# Nanobody design against a dinitrogenase iron-molybdenum cofactor biosynthesis domain-containing protein

Target, from Campylobacterota (possibly one domain of the protein): MVVVIPVNNDNLEEAKITSFNDANFFLFLTLSTGAKIENYKFKKSFQDEMFDYIVVNNKNEELDEVFELGARALLARKNMYVEDIVEAIMFSELDEII

Starting nanobody, numbered sequentially along the chain: QVQLVESGGGLVQPGGSLRLSCAASGFPITGSLPGWYRQAPGKQRELVARFTVLGRPKYADSVKGRFTISGDNAKNTVYLQMNSLKPEDTAVYYCNAPQLPSGSPLTVEQYWGQGTQVTVSS

Folding the sequences together gives this model.
Amino acid sequence: MVVVIPVNNDNLEEAKITSFNDANFFLFLTLSTGAKIENYKFKKSFQDEMFDYIVVNNKNEELDEVFELGARALLARKNMYVEDIVEAIMFSELDEII
Amino acid sequence: QVQLVESGGGLVQPGGSLRLSCAASGFPITGSLPGWYRQAPGKQRELVARFTVLGRPKYADSVKGRFTISGDNAKNTVYLQMNSLKPEDTAVYYCNAPQLPSGSPLTVEQYWGQGTQVTVSS
């Protein structure tokens, strides 16, 4: 499963979620069936690679292109660390935006 | 089928040590983020130690410096080394691992062992 997070930097341990407009990078996480991060990479855009979910920090984010790519969206809080977002996924704490 | 089986609990005096084991079957422990929780009578289950999504150990404040979580990939087992035990450590200790059986972050399942009793008493 591939999850995308717009982030402020390219350091996995320090990166925090941003809006699409404020993102310096889009972090692509490959999660195992045990919710472990198996692989990660930082991209400039979410548009050129396949993914299953994108995480956003605001329910008013523009998601038309995400849905056109066949992906789904999850809602996190503002300023969350990547580690906290993946932990929230582990505990089913993120709601889907439809 | 996913199964977690704890062992190694028992009765120990204050200041003593125990090592708990959690044997996993039905999935590789190396692809998972196992953790240890405990529940004393009349209290809520609380985190003791777990591996974070970055692969680092994290501990409850009450056990830092006394407890160590570790794993053995060849035995598909995770351990909790408990040193300097106190009466307040008395609880049933549970092993936990999350799974994404549908590949959906909306349906994460939490798997639990049966628990092993730790009693710290003089």
């Amino acid at each position: 499963m591939v999850v995308v997070i717009p982030v402020n930097n390219d350091n996995l341990e320090e990166a925090k979620i941003t809006s699409f407009n404020d993102a310096n990078f889009f972090l692509f996480l490959t999660l195992s069936t045990g919710a472990k991060i198996e692989n990660y990479k930082f991209k400039k855009s979410f548009q050129d690679e396949m993914f299953d979910y994108i995480v956003v920090n605001n329910k008013n984010e523009e998601l038309d292109e995400v849905f056109e790519l066949g992906a789904r969206a999850l809602l996190a809080r503002k300023n969350m660390y990547v580690e906290d977002i993946v932990e929230a996924i582990m505990f089913s704490e993120l709601d889907e935006i439809i | 089928q996913v199964q977690l089986v704890e062992s190694g609990g028992g009765l120990v005096q204050p200041g003593g040590s125990l090592r708990l084991s959690c044997a996993a079957s039905g999935f590789p422990i190396t692809g998972s983020l196992p953790g240890w929780y405990r529940q004393a009578p009349g209290k809520q289950r609380e985190l003791v130690a777990r591996f974070t999504v970055l692969g680092r150990p994290k501990y409850a404040d009450s056990v830092k410096g006394r407890f160590t979580i570790s794993g053995d990939n060849a035995k598909n087992t995770v351990y909790l080394q408990m040193n300097s035990l106190k009466p307040e450590d008395t609880a049933v200790y549970y092993c936990n691992a999350p799974q994404l059986p549908s590949g959906s972050p909306l349906t994460v399942e939490q798997y639990w062992g049966q628990g092993t009793q730790v009693t710290v008493s003089s």

All structures and binding outcomes here are computed predictions, not measurements.

## Trial 1

T30W+G31R+L33Y+V53H changes CDR1 and CDR2. Binder T30 and G31 make backbone hydrogen bonds with target K36 and S32, respectively. L33 rests against target K36 and M90, and V53 against I37, E83 and V86.

Predicted affinity decreases sharply, so the starting design remains the baseline. R31 gains a salt bridge to target E38 and Y33 hydrogen-bonds to the I37 backbone, but H53 loses V86, and binder T52 loses its hydrogen bond to E83. The larger side chains may unseat CDR2.

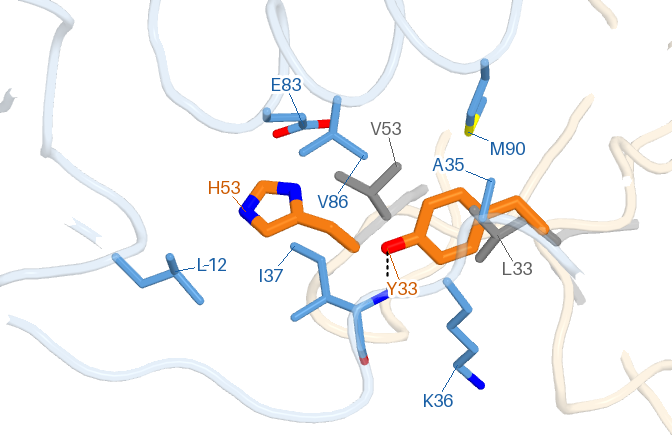
L33Y and V53H near target K36, I37, E83 and M90, with old side chains gray, new ones orange and target residues blue. These views use one predicted model apiece and draw its polar contacts as dashes; a bond that most other predictions lack is treated as absent in the text.

## Trial 2

L106S replaces a CDR3 leucine that lies against target E96.

Predicted binding is weaker, and the baseline stays. Serine keeps no lasting contact with the target, probably because it is too short to cover the same surface in this loop arrangement.

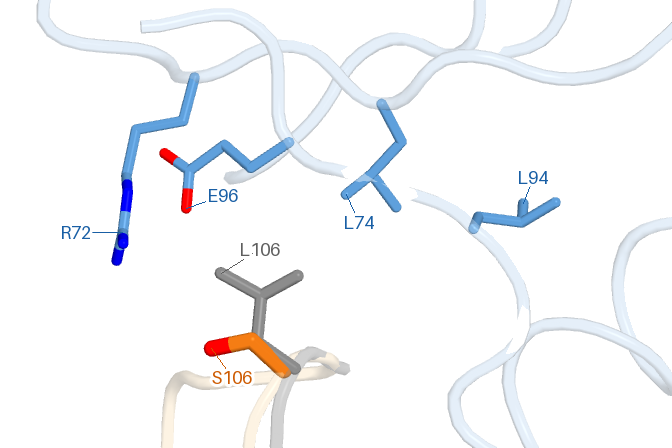
L106S with target R72, L74, L94 and E96.

## Trial 3

Q99R+S102G+V108I alters CDR3. Binder Q99 grazes target T33 and G34, S102 has no stable contact, and V108 touches M90 while hydrogen-bonding through backbone to S92.

The combination is predicted to be harmful and is dropped. R99 and G102 add no contacts, while I108 keeps M90 but loses the S92 bond. That loss may contribute, though no replacement is isolated here.

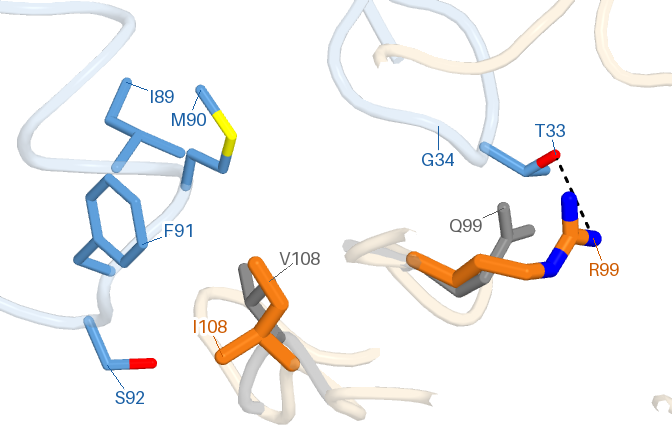
V108I and Q99R with target T33, G34, M90 and S92.

## Trial 4

S32D puts a negative charge in CDR1, where the serine only brushes target G34 and K36.

Predicted affinity decreases, leaving the baseline as it is. The aspartate stays just as peripheral and forms no salt bridge with K36. Binder R50 gains one with target E87, so the contacts do not explain the decline.

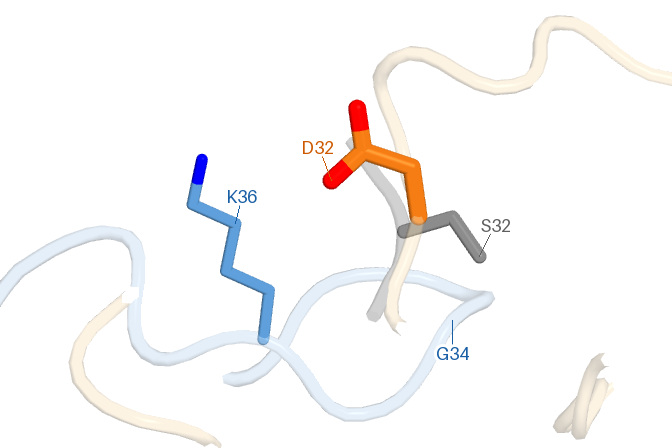
S32D beside target G34 and K36.

## Trial 5

L54K replaces a CDR2 leucine nestled among target L12, E13 and E83.

Predicted binding is reduced, and leucine stays. The lysine forms a salt bridge with E13 but loses L12. An exposed ion pair may not repay the lost hydrophobic contact, especially as binder R56 already pairs with E13 in the baseline.

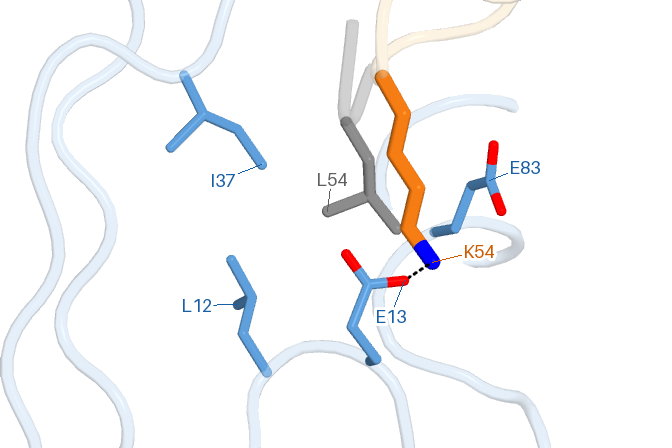
L54K among target L12, E13, I37 and E83.

## Trial 6

G31Y+S32T+L33E+P105G spans CDR1 and CDR3. Binder G31 hydrogen-bonds through backbone to target S32, and binder S32 skims G34 and K36. L33 meets target K36 and M90, while P105 sits against M1, Y53, L74 and I89.

Predicted binding is far weaker, and the baseline holds. The variant has no reliably modelled position on the target. Placing a charge beside M90 and removing the proline ring from a hydrophobic patch are both plausible causes.

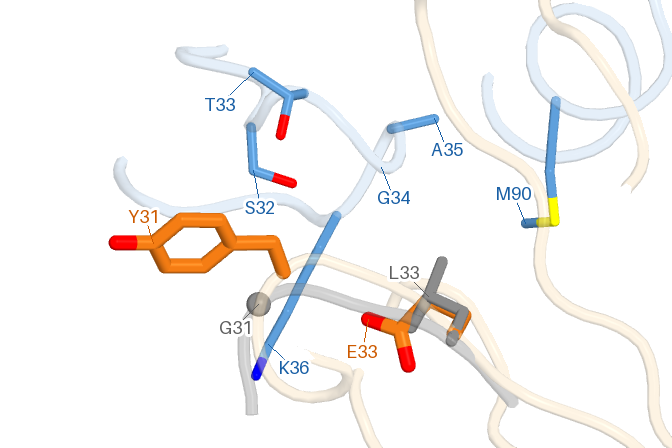
G31Y and L33E with target S32, G34, K36 and M90.

## Trial 7

G55D+P101L+S102G+V108I changes CDR2 and CDR3. Binder G55, P101 and S102 make no persistent target contacts, while V108 touches target M90 and bonds through backbone to S92.

Predicted affinity increases, and all four replacements enter the baseline. D55 forms a salt bridge with target K36. L101 remains free, G102 grazes Y53, and I108 leans on S92. CDR3 appears to resettle, with binder G103 hydrogen-bonding to target Y53 and S104 to E96. Since S102G and V108I also appeared in the weaker trial 3 variant, the new salt bridge is an attractive explanation, though P101L or the combination could matter.

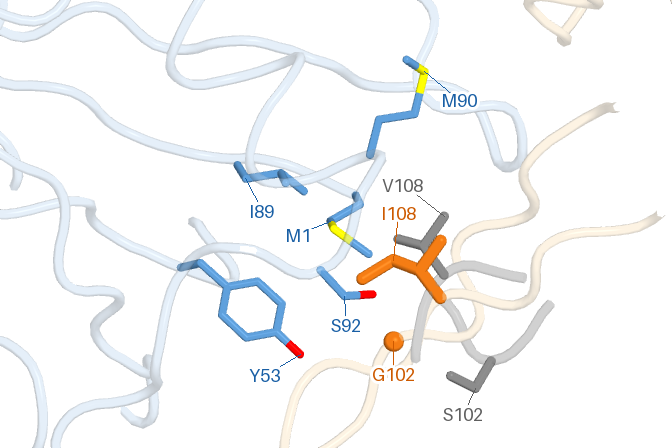
V108I and S102G near target M1, Y53, M90 and S92.

## Trial 8

P98V+P105I+L106S reworks CDR3. In the current baseline, binder P98 contacts target M90, P105 only brushes E96, and L106 lies against M1 and Y53.

Predicted binding is improved, making this the new baseline. V98 meets target F91, I105 rests on Y53 with a backbone hydrogen bond, and S106 has no lasting contact. Binder R50 also engages E87 and F91. Removing the prolines may let the loop fit differently, with I105 taking over at Y53. That could explain why L106S, unfavorable alone in trial 2, is tolerated here.

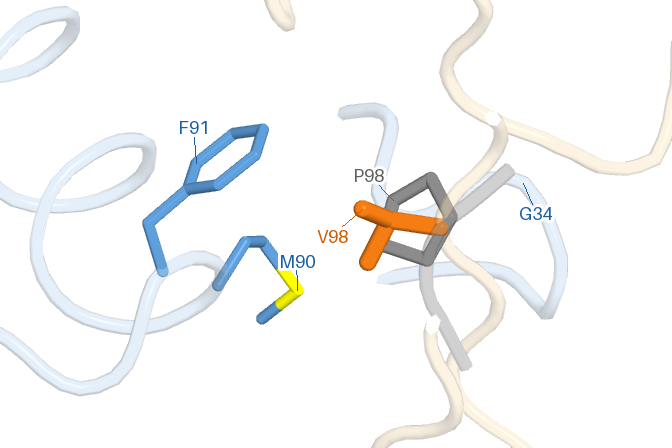
P98V with target G34, M90 and F91.

## Trial 9

S32N+D55S+Q99M+L100V touches all three loops. Binder S32 skims target G34 and K36, D55 pairs with K36, and Q99 grazes T33. L100 contacts target M1, L31 and M90, and shares a backbone hydrogen bond with T33.

These replacements together are predicted to be harmful, and none is kept. N32 settles against G34 and M99 stays peripheral. S55 loses the salt bridge, while the shorter V100 keeps its backbone bond but gives up L31. Either loss could outweigh the added contacts.

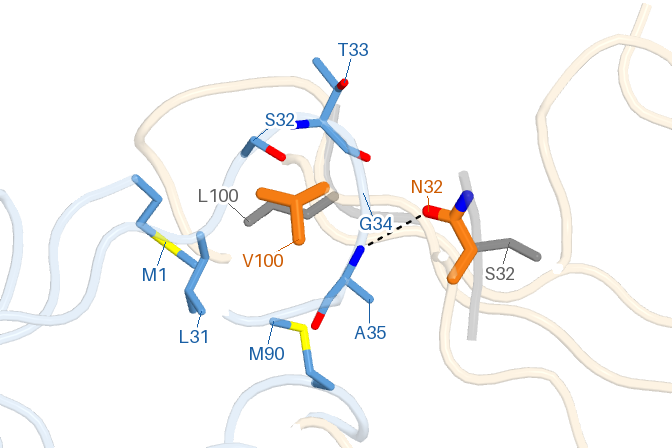
L100V and S32N with target M1, L31, T33, G34 and M90.

## Trial 10

Q99R alone replaces a CDR3 glutamine that has only glancing contact with target T33.

Predicted binding is essentially unchanged, so the baseline keeps glutamine. Arginine merely brushes T33 and M90, with no salt bridge. This side chain seems to contribute little, which suggests, albeit on a different baseline, that it was not the main problem in trial 3.

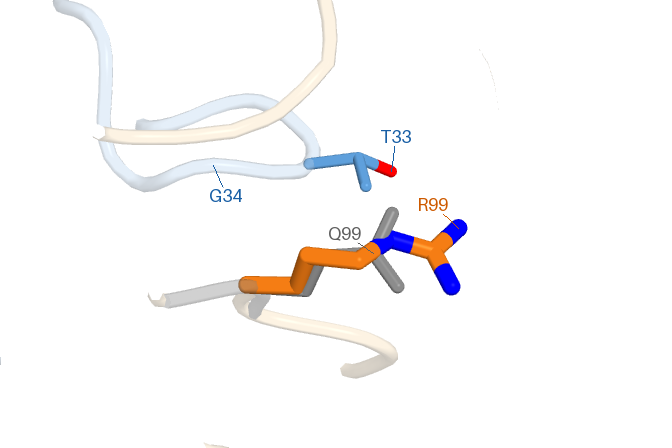
Q99R beside target T33 and G34.

## Trial 11

R50Y+I105E+Q110V changes CDR2 and CDR3. Binder R50 forms a salt bridge with target E87 and rests on F91. I105 contacts and hydrogen-bonds to Y53, while Q110 grazes F91.

Predicted affinity falls steeply, and the baseline is retained. No dependable binding arrangement emerges. Tyrosine cannot supply arginine's positive charge, and glutamate probably suits the partly hydrophobic, partly acidic surface around target Y53 poorly, but these effects cannot be separated.

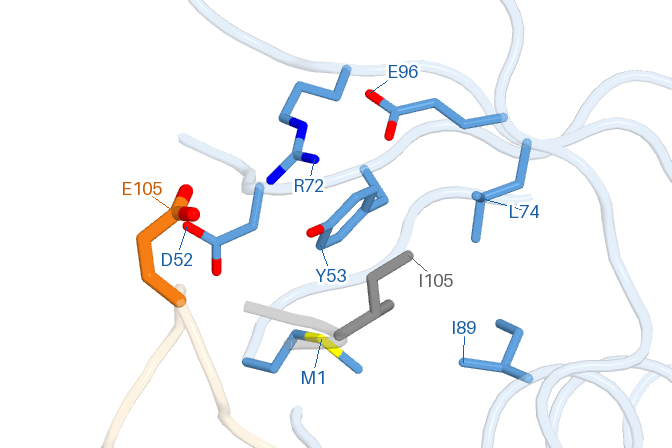
I105E, laid onto the earlier design's pose, near target M1, D52, Y53, L74 and E96.

## Trial 12

L33N+V53A+S104N makes one replacement in each loop. Binder L33 lies against target A35 and F91, V53 against E83 and V86, and S104 hydrogen-bonds to Y53 and R72.

Predicted binding is much weaker, so the variant is set aside. N33 bonds to the target backbone at G34 and A35 but leaves F91. A53 gains a backbone bond to I37 but leaves E83, and N104 keeps serine's partners. The added hydrogen bonds apparently fail to compensate for less hydrophobic bulk at binder positions 33 and 53.

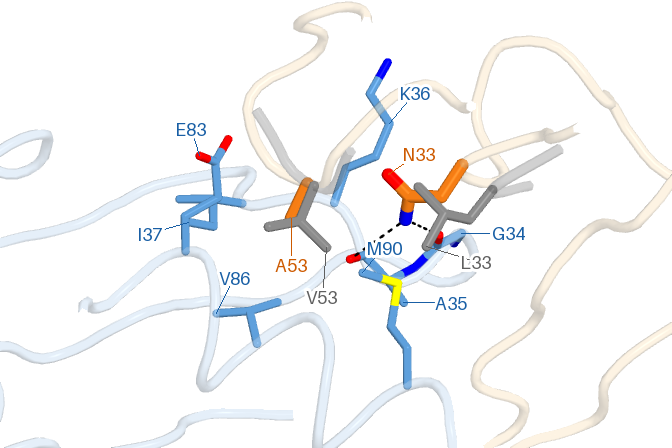
V53A and L33N with target A35, I37, E83, V86 and M90.

## Trial 13

P34S replaces a CDR1 proline that has no stable contact with the target.

The replacement is predicted to be helpful and joins the baseline. Serine makes no lasting contact either, but its neighbors gain some. Binder S32 now touches target G34 and bonds through backbone to K36, while L33 forms a backbone-to-backbone hydrogen bond with G34. Removing proline's constraint probably lets CDR1 align with this target loop.

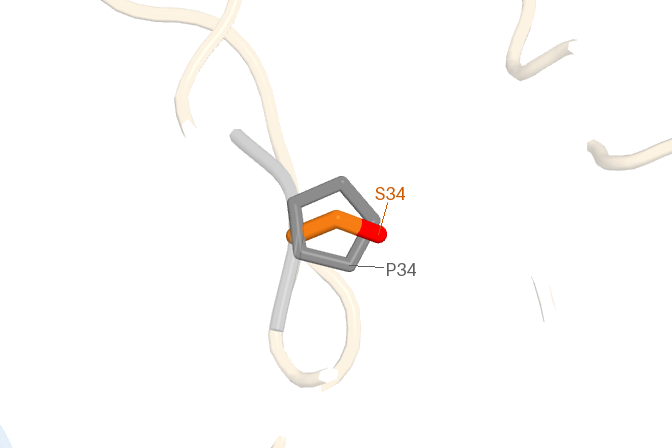
P34S, with no target residue close enough to be drawn.

## Trial 14

V53Y+N96W+V98H+L100N alters CDR2 and CDR3. Binder V53 fits among target I37, E83, V86 and E87, with a backbone bond to I37. N96 grazes F91, V98 meets A35 and F91, and L100 contacts M1, L31 and A35 while bonding to the T33 backbone.

Predicted binding is greatly reduced, and the baseline stands. The variant cannot be placed on the target with confidence. Aromatic rings may crowd the interface, while asparagine would cover leucine's hydrophobic patch poorly.

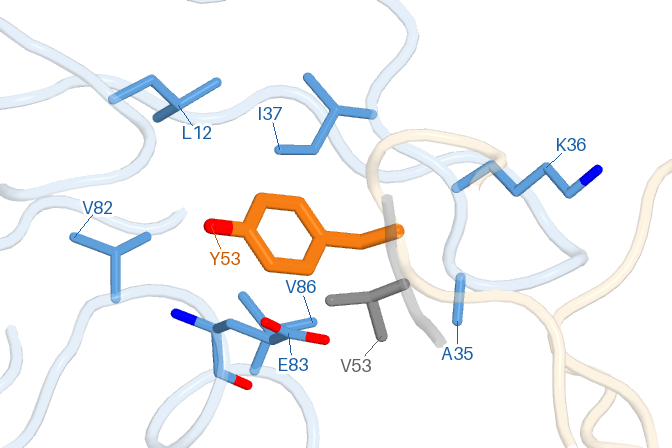
V53Y with target L12, I37, E83 and V86.

## Trial 15

G31E+L33Q+L101I+G103A changes CDR1 and CDR3. Binder L33 contacts target A35, M90 and F91 and bonds to the G34 backbone. The others make glancing contacts: G31 with target G34 and K36, L101 with T33, and G103 with M1, D52 and Y53.

The set is predicted to be very harmful and is not carried forward. E31, I101 and A103 make no substantial contacts. Q33 adds a hydrogen bond to the A35 backbone but loses M90 and F91, and binder S32 loses its bond to K36. Lost hydrophobic contact at position 33 is a likely contributor.

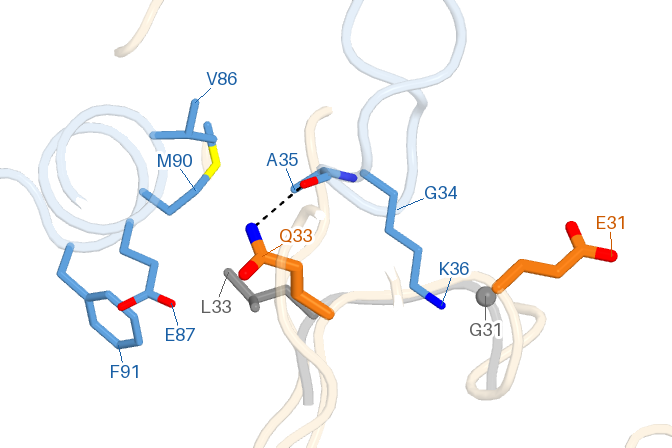
L33Q and G31E with target A35, K36, M90 and F91.

## Trial 16

T52V+V53M+L54Y replaces consecutive CDR2 residues. Binder T52 hydrogen-bonds to target E83. V53 bonds to the I37 backbone and contacts I37, E83, V86 and E87, while L54 touches L12, I37 and E83.

Predicted affinity decreases greatly, and the baseline is kept. V52 lacks the hydroxyl that bonded to E83, and M53 loses V86, E87 and the backbone bond. Y54 reaches target Y40, but binder R56 loses its salt bridge to E13. The bulkier residues may push the loop out of position.

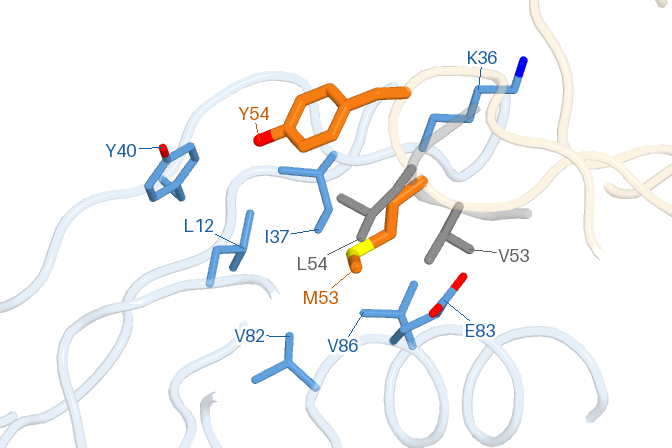
V53M and L54Y with target L12, I37, Y40, E83 and V86.

## Trial 17

D55G+G102S+S104N restores two starting residues and changes a third. Binder D55 pairs with target K36, G102 grazes M1, and S104 hydrogen-bonds to Y53 and R72.

Predicted binding is weaker, so the baseline does not change. G55 loses the salt bridge, S102 remains peripheral, and N104 keeps only the R72 bond. As in trial 9, the decline accompanies the removal of D55, although other contacts change too.

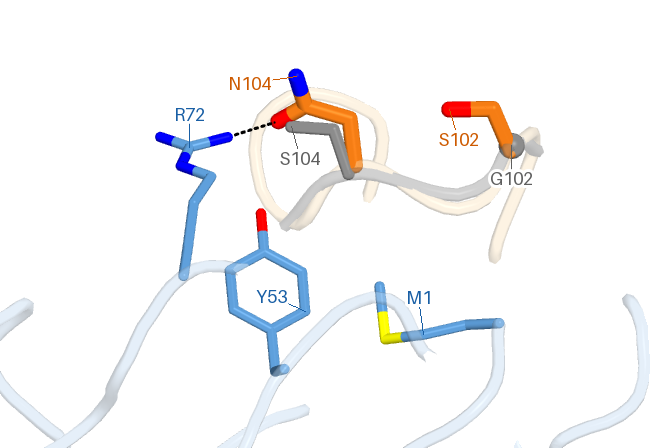
S104N and G102S with target M1, Y53 and R72.

## What the predictions favor

The best design comes from trial 13 and carries P34S+G55D+P98V+P101L+S102G+P105I+L106S+V108I. Its interface is modelled with confidence, and its predicted binding is far stronger than that of the starting design.

Final nanobody: QVQLVESGGGLVQPGGSLRLSCAASGFPITGSLSGWYRQAPGKQRELVARFTVLDRPKYADSVKGRFTISGDNAKNTVYLQMNSLKPEDTAVYYCNAVQLLGGSISTIEQYWGQGTQVTVSS

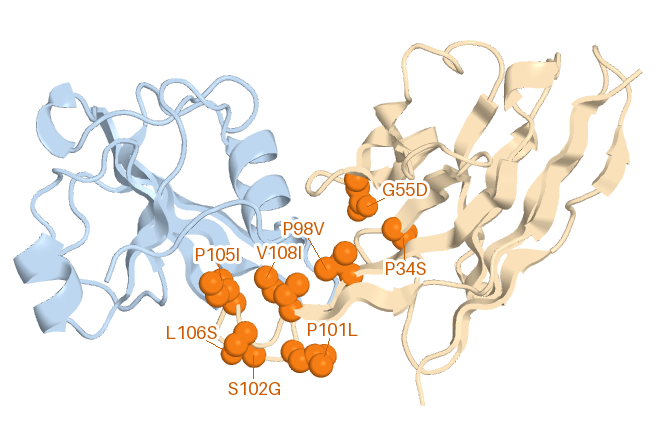
The whole final complex, with the target pale blue, the binder pale orange and side chains that differ from the start shown as orange spheres.

The predictions favor aliphatic side chains over the target's hydrophobic patches. Binder L33, V98 and I108 together cover target A35, I89, M90 and F91. L100 covers M1 and L31, and I105 covers Y53 and L74. In CDR2, compact V53 fits against target I37 and V86, while L54 reaches L12.

Around these patches, the favored design matches charges: binder R50 and K58 with target E87, R56 with E13, and D55 with K36. Small hydroxyl side chains supply hydrogen bonds, from T52 to target E83 and from S104 to Y53 and R72. The target's T33–I37 stretch offers backbone hydrogen bonds, which CDR1 appears to make more readily with serine than with proline at binder position 34.

The predictions argue against polar replacements at binder positions 33, 54 and 100, anything larger or smaller than valine at 53, aspartate at 32, and giving up the charges at 50 and 55. Most of this evidence comes from grouped replacements, so individual effects remain uncertain. Across these trials, extra hydrogen bonds or salt bridges generally fail to improve predicted binding when they come at the cost of hydrophobic fit.